How can a small helical protein cover an exposed, largely hydrophobic surface while also accommodating the acidic side chains and backbone groups beside it? A site on NADH-quinone oxidoreductase from Clostridium posed this problem for a 69-residue minibinder.

Target sequence: MSKICERMISSLKEEYQQNVEIIENTQMAICIEVNIFLGTVKKVKEYGFNFLVDLTAVEEEGLSCIYHFMSLRTHELIRIKVKLDEKLEIPSLTKDWTAANVQEREVYDLFGINFTGHPNLKRILCPDNFIGHPLRKDFKIIQRR

Starting binder: SEELERIVEEVIEEARREFPGVSEKTIEKQAERAVELHRYINPDGPLSPEDQKRLLRRILFHYPRLYPQ

Co-folded model of the target and the binder:
Amino acid sequence: MSKICERMISSLKEEYQQNVEIIENTQMAICIEVNIFLGTVKKVKEYGFNFLVDLTAVEEEGLSCIYHFMSLRTHELIRIKVKLDEKLEIPSLTKDWTAANVQEREVYDLFGINFTGHPNLKRILCPDNFIGHPLRKDFKIIQRR
Amino acid sequence: SEELERIVEEVIEEARREFPGVSEKTIEKQAERAVELHRYINPDGPLSPEDQKRLLRRILFHYPRLYPQ
């Protein structure tokens, strides 16, 4: 972990205190809840991690979005894990990164996470009339015939 | 589907590179799940080969065991 990343984490903890958790399993992750997401992204950009590599989601006890940002100067990768509440809403990053457009649509399609402010949030992988979100834990394949 | 099998192998190789700490057994098990979901989502096969790969990649790469706690 670089000194720049350490300063960013210190700044996040100073502003948000215990609402920022660091997990250092196989790869370090900065864990937050959705209510400090935009403020966290602002600091991520401020500290030079301004390249959005990818976006995914996982379901454990609840749904989380996982963002990977990179500094093009240092090539350091950081992981931001955002735990969602029952609203399953998170602000879209399409205004900051064009690369977020398709990836947010894929996560919406497969998990049912709503990216507020996305200019065209509709299914992209499942058929338009498909019922449900196939990567949710409660999704069941319904056999026909 | 010889083409689907080739696409699945490409996605598995991408997963091995992206998640080197995850066992091949885990990746292959998730790949089987991805094929099952792909068939369910697109039973008549209307997706182009490129869109098939995108769907399979997204299903496989969204597997929680690739992102341990």

All structures and outcomes here were predicted by computation, and none was verified by measurement. The binder met the target through its second and third helices. Each variant was made from the baseline, the best design up to that point, and only improvements were carried forward.

## Leu37Ser + Leu55Gln

Following Leu37Ser + Leu55Gln, predicted binding was greatly reduced. Leu37, in the binder's second helix, had rested against target Pro134, Phe139 and Ile141, while Leu55, in its third, covered target Leu125. The variant could not be placed reliably. Polar side chains probably suited these greasy surfaces poorly, although neither substitution was tested alone.

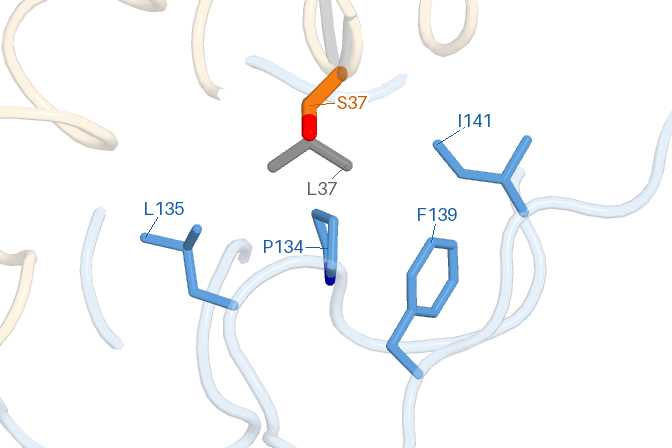
Leu37Ser laid onto the earlier pose, with the old side chain gray, the new one orange, and target Pro134, Leu135, Phe139 and Ile141 blue. Each close-up shows one of several predicted models, with close polar atoms joined by dashes; a bond that most other predictions lack is treated as absent in the text.

## Ile59Leu

Ile59Leu, compared with the baseline, was predicted to preserve affinity. At this third-helix position both isomers only grazed target Leu135, so moving the branch point apparently mattered little.

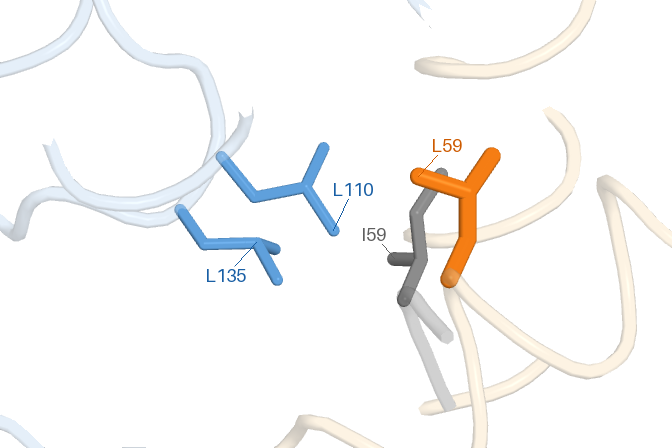
Ile59Leu beside target Leu110 and Leu135.

## Arg58Asn + Ile59Trp

For Arg58Asn + Ile59Trp, the computed verdict on binding was unfavorable. Arg58, in the binder's third helix, had formed a salt bridge with target Glu106, lain against target Leu125 and hydrogen-bonded to the backbone of target Leu55. No dependable pose emerged. The shorter reach of asparagine, the bulk of tryptophan, or both may have been responsible.

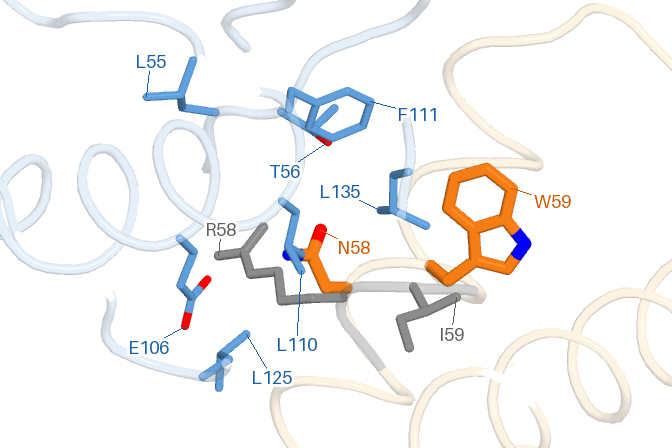
Arg58Asn + Ile59Trp near target Leu55, Glu106, Leu125 and Leu135.

## Asp51Asn + Lys53Tyr

The modelled effect of Asp51Asn + Lys53Tyr, both in the third helix, was improved target engagement. Binder Asp51 had only brushed target Leu125, whereas Asn51 settled against it. Neither residue at position 53 made a lasting contact. Removing a charge beside a leucine plausibly helped, but the credit belonged to the pair, and both entered the baseline.

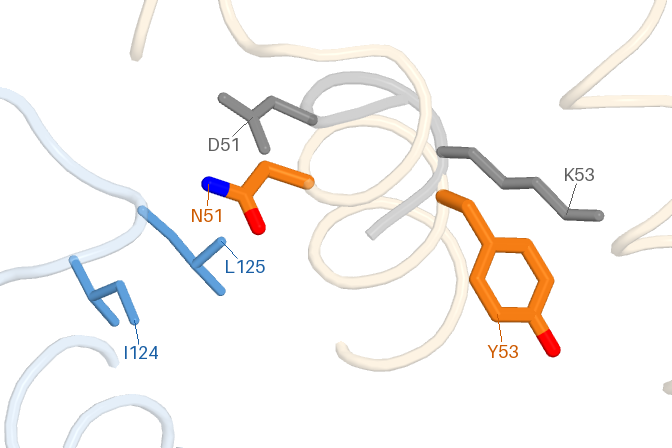
Asp51Asn + Lys53Tyr with target Ile124 and Leu125.

## Asn51Leu

Following Asn51Leu, predicted binding was enhanced. The new leucine kept the contact with target Leu125 and also reached target Ile124, suggesting that a hydrocarbon matched these aliphatic neighbors better than an amide did. Leu51 was carried forward.

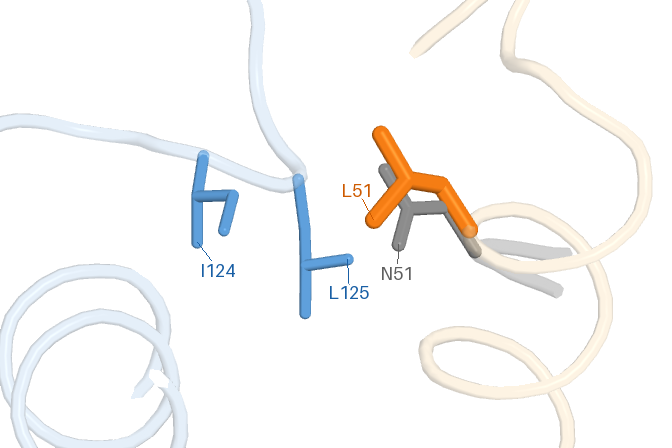
Asn51Leu beside target Ile124 and Leu125.

## Ile41Pro

Ile41Pro was predicted to reduce affinity sharply relative to the baseline. Ile41, at the end of the binder's second helix, had nestled among target Cys126, Phe130 and Pro134, and the variant had no credible bound arrangement. Proline lacks a backbone amide hydrogen, so it may have distorted the helix as well as removing that packing.

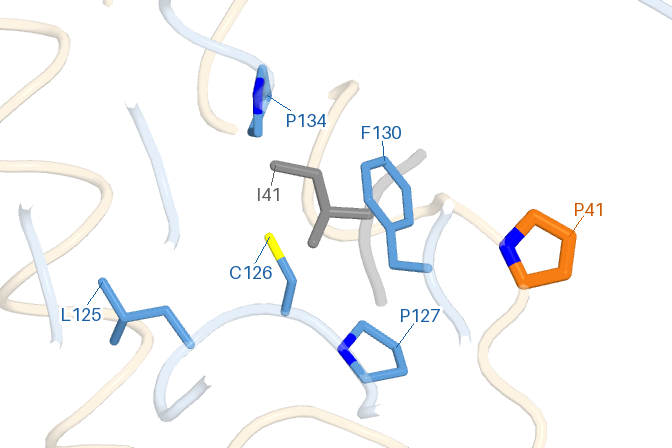
Ile41Pro laid onto the earlier pose, near target Cys126, Phe130 and Pro134.

## Leu51Trp + Arg65His

For Leu51Trp + Arg65His, the predicted verdict was strongly unfavorable. Binder Trp51 lay against target Leu125 and hydrogen-bonded to its backbone, but lost target Ile124. Position 65, late in the third helix, remained peripheral. The pose shifted and, despite some new contacts, binder Asn42 lost its own bond to the Leu125 backbone. The large indole may have displaced the binder, though it was not tested alone.

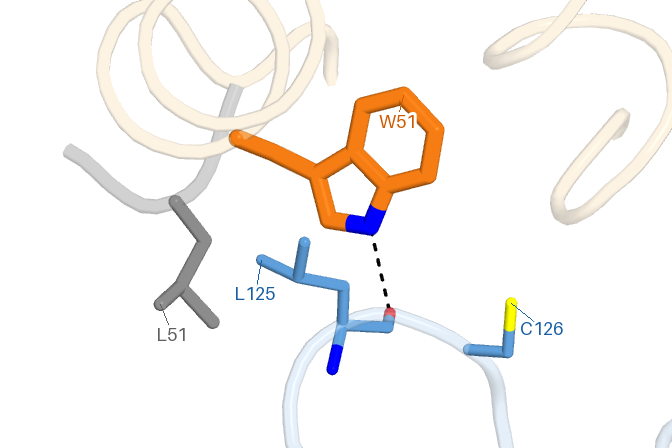
Leu51Trp near target Leu125 and Cys126, with the old binder laid onto the new pose.

## Ile41Val + Arg58Lys

With Ile41Val + Arg58Lys, modelled engagement fell far below the baseline. Both residues kept their partners, including the salt bridge to target Glu106. Elsewhere, binder Leu51 and Arg54 lost packing against target Ile124 and Glu106, respectively. These modest changes did not explain so large a penalty from two conservative substitutions.

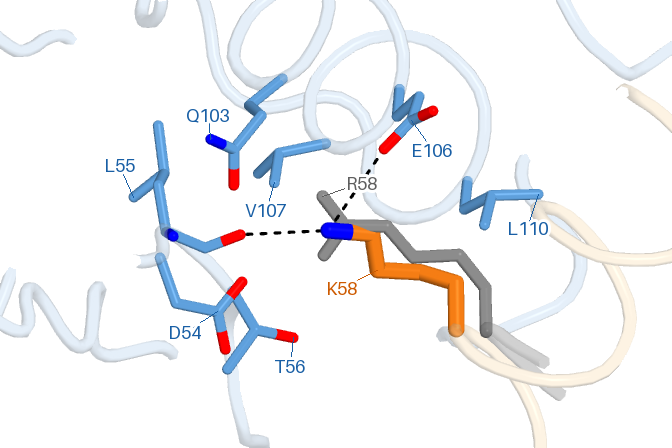
Arg58Lys among target Leu55, Glu106 and Leu110.

## Pro64Leu

Following Pro64Leu, computed binding was enhanced, and the substitution joined the baseline. Neither residue touched the target consistently, and the same packing contacts of binder Leu51 and Arg54 were lost again, so the contacts offered no explanation. Replacing a proline may instead have steadied the end of the third helix.

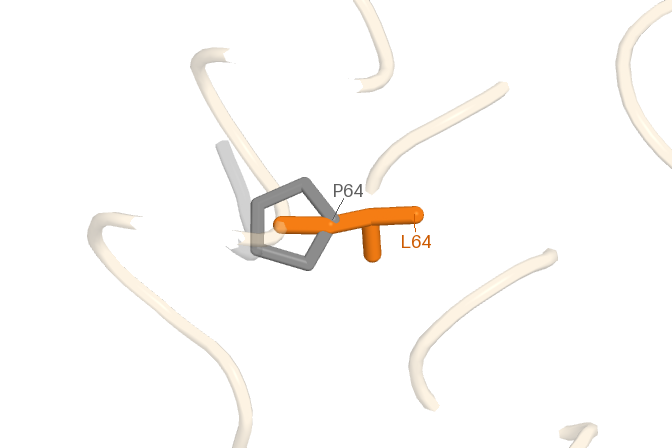
Pro64Leu, with no target residue near enough to be drawn.

## Arg58Leu

Arg58Leu was predicted to preserve the baseline's affinity. Leucine gave up the salt bridge and the hydrogen bonds to target Leu55 and Thr56, yet still lay against target Glu106 and Leu110, while binder Arg54 regained packing on Glu106. Nonpolar contact apparently could compensate for the polar bonds. Arg58 stayed.

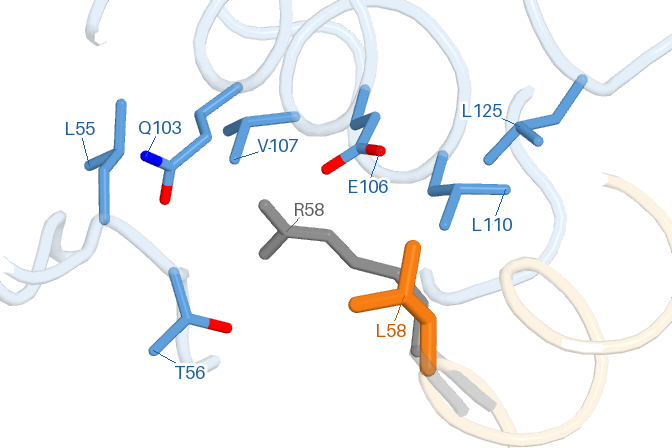
Arg58Leu near target Leu55, Thr56, Glu106 and Leu110.

## Arg58Asn + Arg65Ile

For Arg58Asn + Arg65Ile, the modelled verdict was unfavorable. Binder Asn58 hydrogen-bonded to target Glu106 and touched target Leu110, but lacked arginine's salt bridge and other hydrogen bonds. Binder Ile65 only skimmed target Val58. Binder Asn42 also lost hold of target Leu125 and Pro127, so the cost may have been spread across the interface.

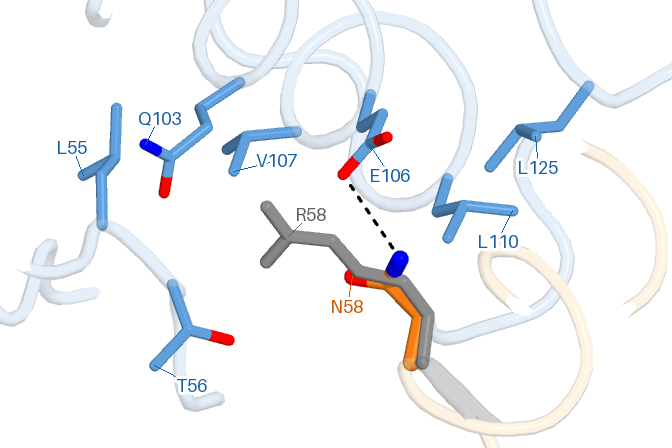
Arg58Asn near target Thr56, Glu106 and Leu110.

## Leu66Lys

Leu66Lys left predicted engagement comparable to the baseline. At the end of the third helix, it exchanged glancing contacts with target Val58 and Glu59 for one with target Lys137. This position probably lay too far out for the added charge to matter.

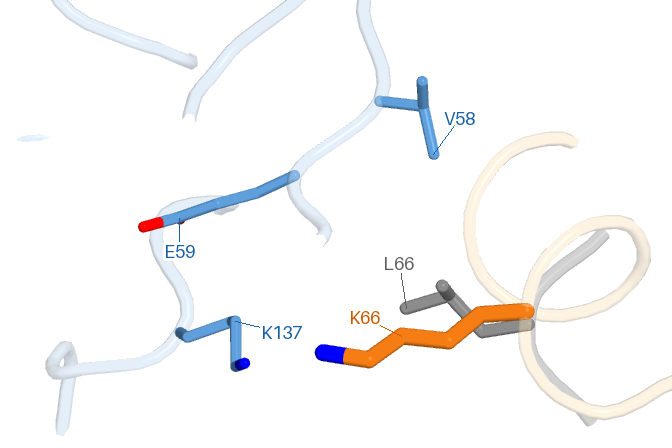
Leu66Lys with target Val58, Glu59 and Lys137.

## Asn42Phe + Leu55Phe

Following Asn42Phe + Leu55Phe, expected binding dropped steeply. Phe42, in a binder loop, still touched target Pro127, but its ring could not replace asparagine's hydrogen bond to the target Leu125 backbone. Binder Phe55 kept target Leu125 but lost Leu110, and binder Leu51 came away from Leu125. The missing bond, aromatic crowding, or both may have outweighed gains elsewhere, including a salt bridge from binder Arg65 to target Asp54.

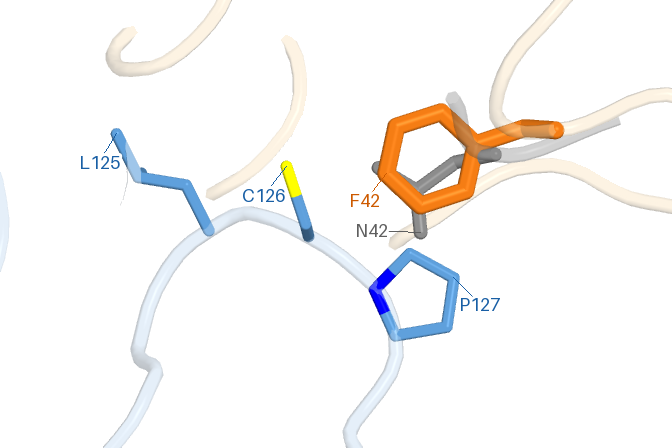
Asn42Phe beside target Leu125, Cys126 and Pro127.

## His62Tyr

His62Tyr, compared with the baseline, was predicted to maintain affinity. Both rings, projecting from the third helix, lay against target Phe111 and Leu135. Tyrosine added target Val58 and traded a hydrogen bond to the backbone of target Leu135 for one to that of Glu59, while binder Leu55 lost target Leu110. The exchange appeared even, and His62 stayed.

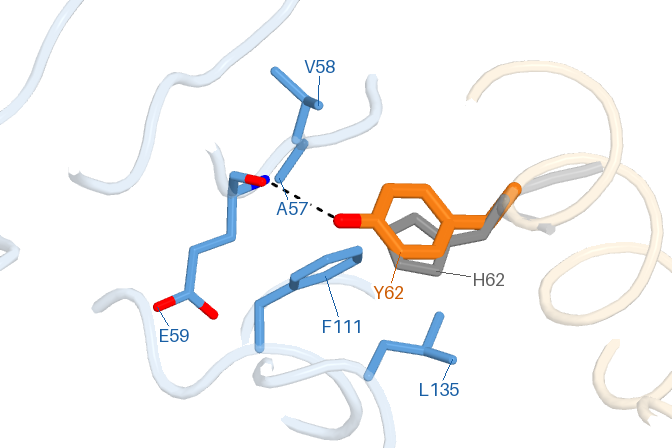
His62Tyr among target Val58, Glu59, Phe111 and Leu135.

## Arg58Gln

For Arg58Gln, the computed verdict was unfavorable. Glutamine touched target Leu110 and hydrogen-bonded to target Glu106, but lost the salt bridge and the bonds to target Leu55 and Thr56. A neutral amide seemingly supplied neither arginine's polar network nor leucine's compensating hydrophobicity, a reading consistent with both asparagine variants.

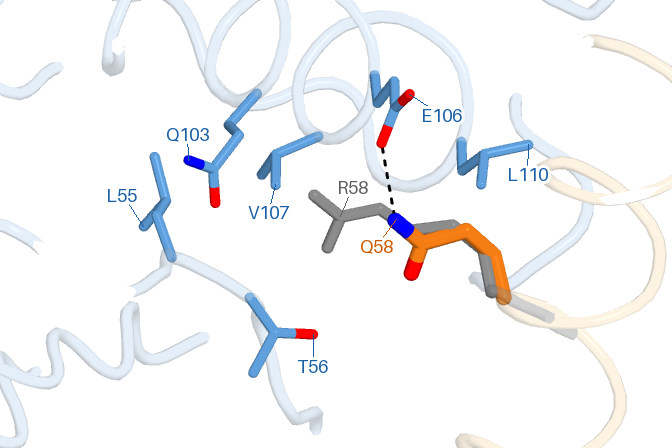
Arg58Gln near target Leu55, Thr56, Glu106 and Leu110.

## Tyr40Ile + Ile41Trp

The effect of Tyr40Ile + Ile41Trp was a large loss of modelled engagement. Tyr40, in the binder's second helix, had spanned target Phe130, Phe139, Ile141 and Ile142 and hydrogen-bonded to the Ile142 backbone. Isoleucine there made no persistent contact. Binder Trp41 exchanged target Cys126 for Leu135, and binder Glu36 and Leu37 lost their packing. Together, the substitutions probably spoiled the fit of this helix face.

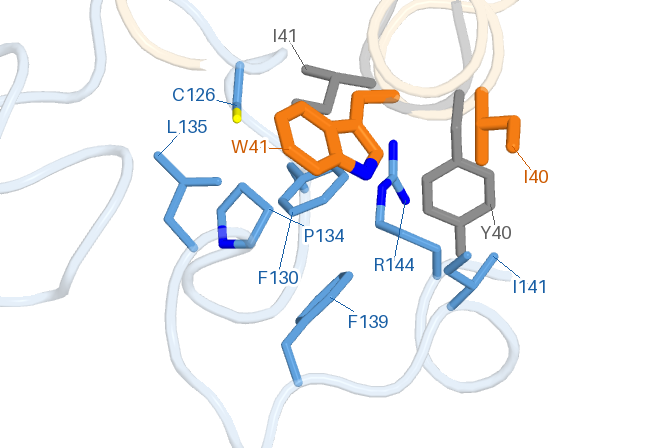
Tyr40Ile + Ile41Trp near target Cys126, Phe130, Pro134, Phe139 and Ile141.

## Ile59Leu on a later baseline

Following Ile59Leu, predicted binding was essentially unaltered. Binder Ile59 now sat against target Leu135, and leucine did likewise, although binder Leu55 lost target Leu110. Either aliphatic shape seemed adequate, and Ile59 stayed.

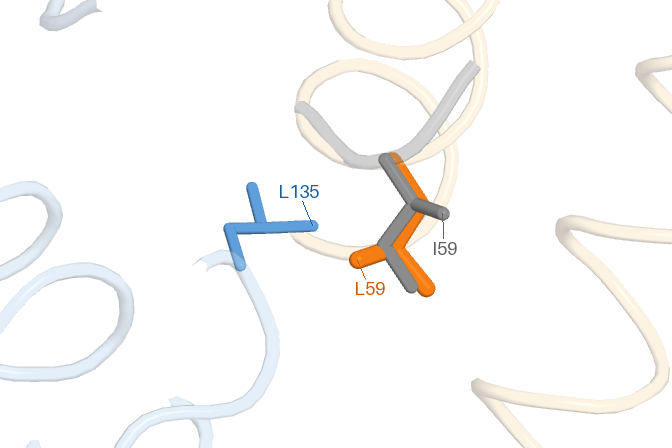
Ile59Leu beside target Leu135.

## His62Ile

His62Ile, compared with the baseline, was predicted to reduce affinity greatly. Isoleucine still met target Phe111 and Leu135, but could not hydrogen-bond to the target backbone. Since tyrosine had been tolerated, the position probably needed a flat ring, a hydrogen-bonding group, or both.

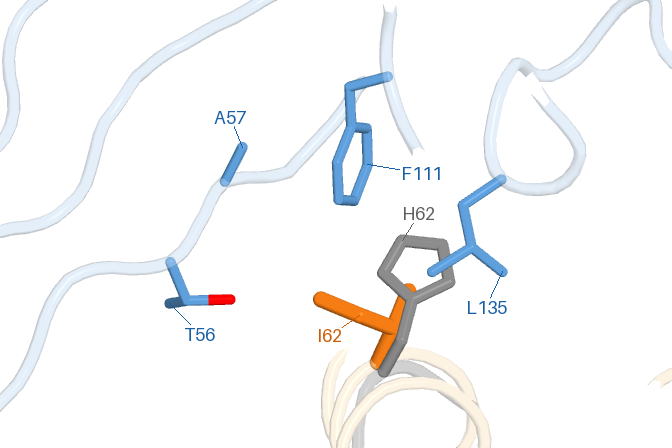
His62Ile among target Thr56, Ala57, Phe111 and Leu135.

## What the predictions favored

The best design carried Asp51Leu + Lys53Tyr + Pro64Leu and was predicted to bind far better than the starting binder.

Final sequence: SEELERIVEEVIEEARREFPGVSEKTIEKQAERAVELHRYINPDGPLSPELQYRLLRRILFHYLRLYPQ

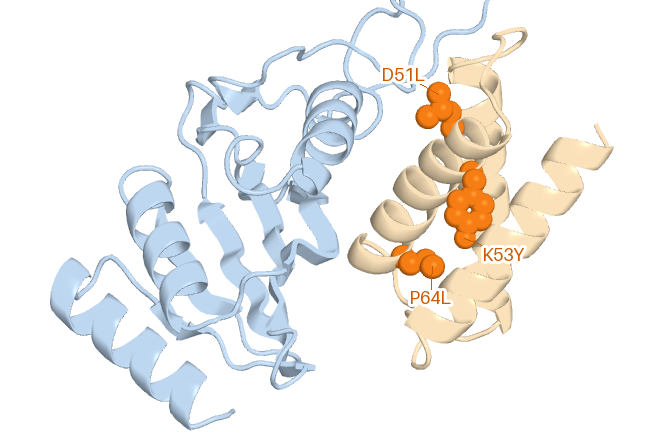
The final complex, with the target pale blue, the binder pale orange and side chains that differ from the start as orange spheres.

On the binder's second helix, the predictions favored keeping Leu37, Tyr40 and Ile41 as a hydrophobic face against the target loop from Cys126 to Ile142. Binder Tyr40 and the nearby Asn42 added hydrogen bonds to the target backbone.

On the third helix, they favored leucines at 51 and 55 around target Leu125, and isoleucine or leucine at 59 against target Leu135. Near target Glu106, which also paired with binder Arg54, position 58 accepted arginine or leucine. Position 62 suited a ring capable of hydrogen bonding. Away from the interface, leucine was preferred to proline at 64, while the contribution of Tyr53 was never isolated.

The clearest things to avoid in the binder were proline at 41, a neutral amide at 58 and isoleucine at 62. Paired substitutions also cautioned, less specifically, against polar residues at 37 and 55, bulky aromatics at 41, 42, 51 and 55, loss of the ring at 40, and even the mild-looking combination of Val41 with Lys58.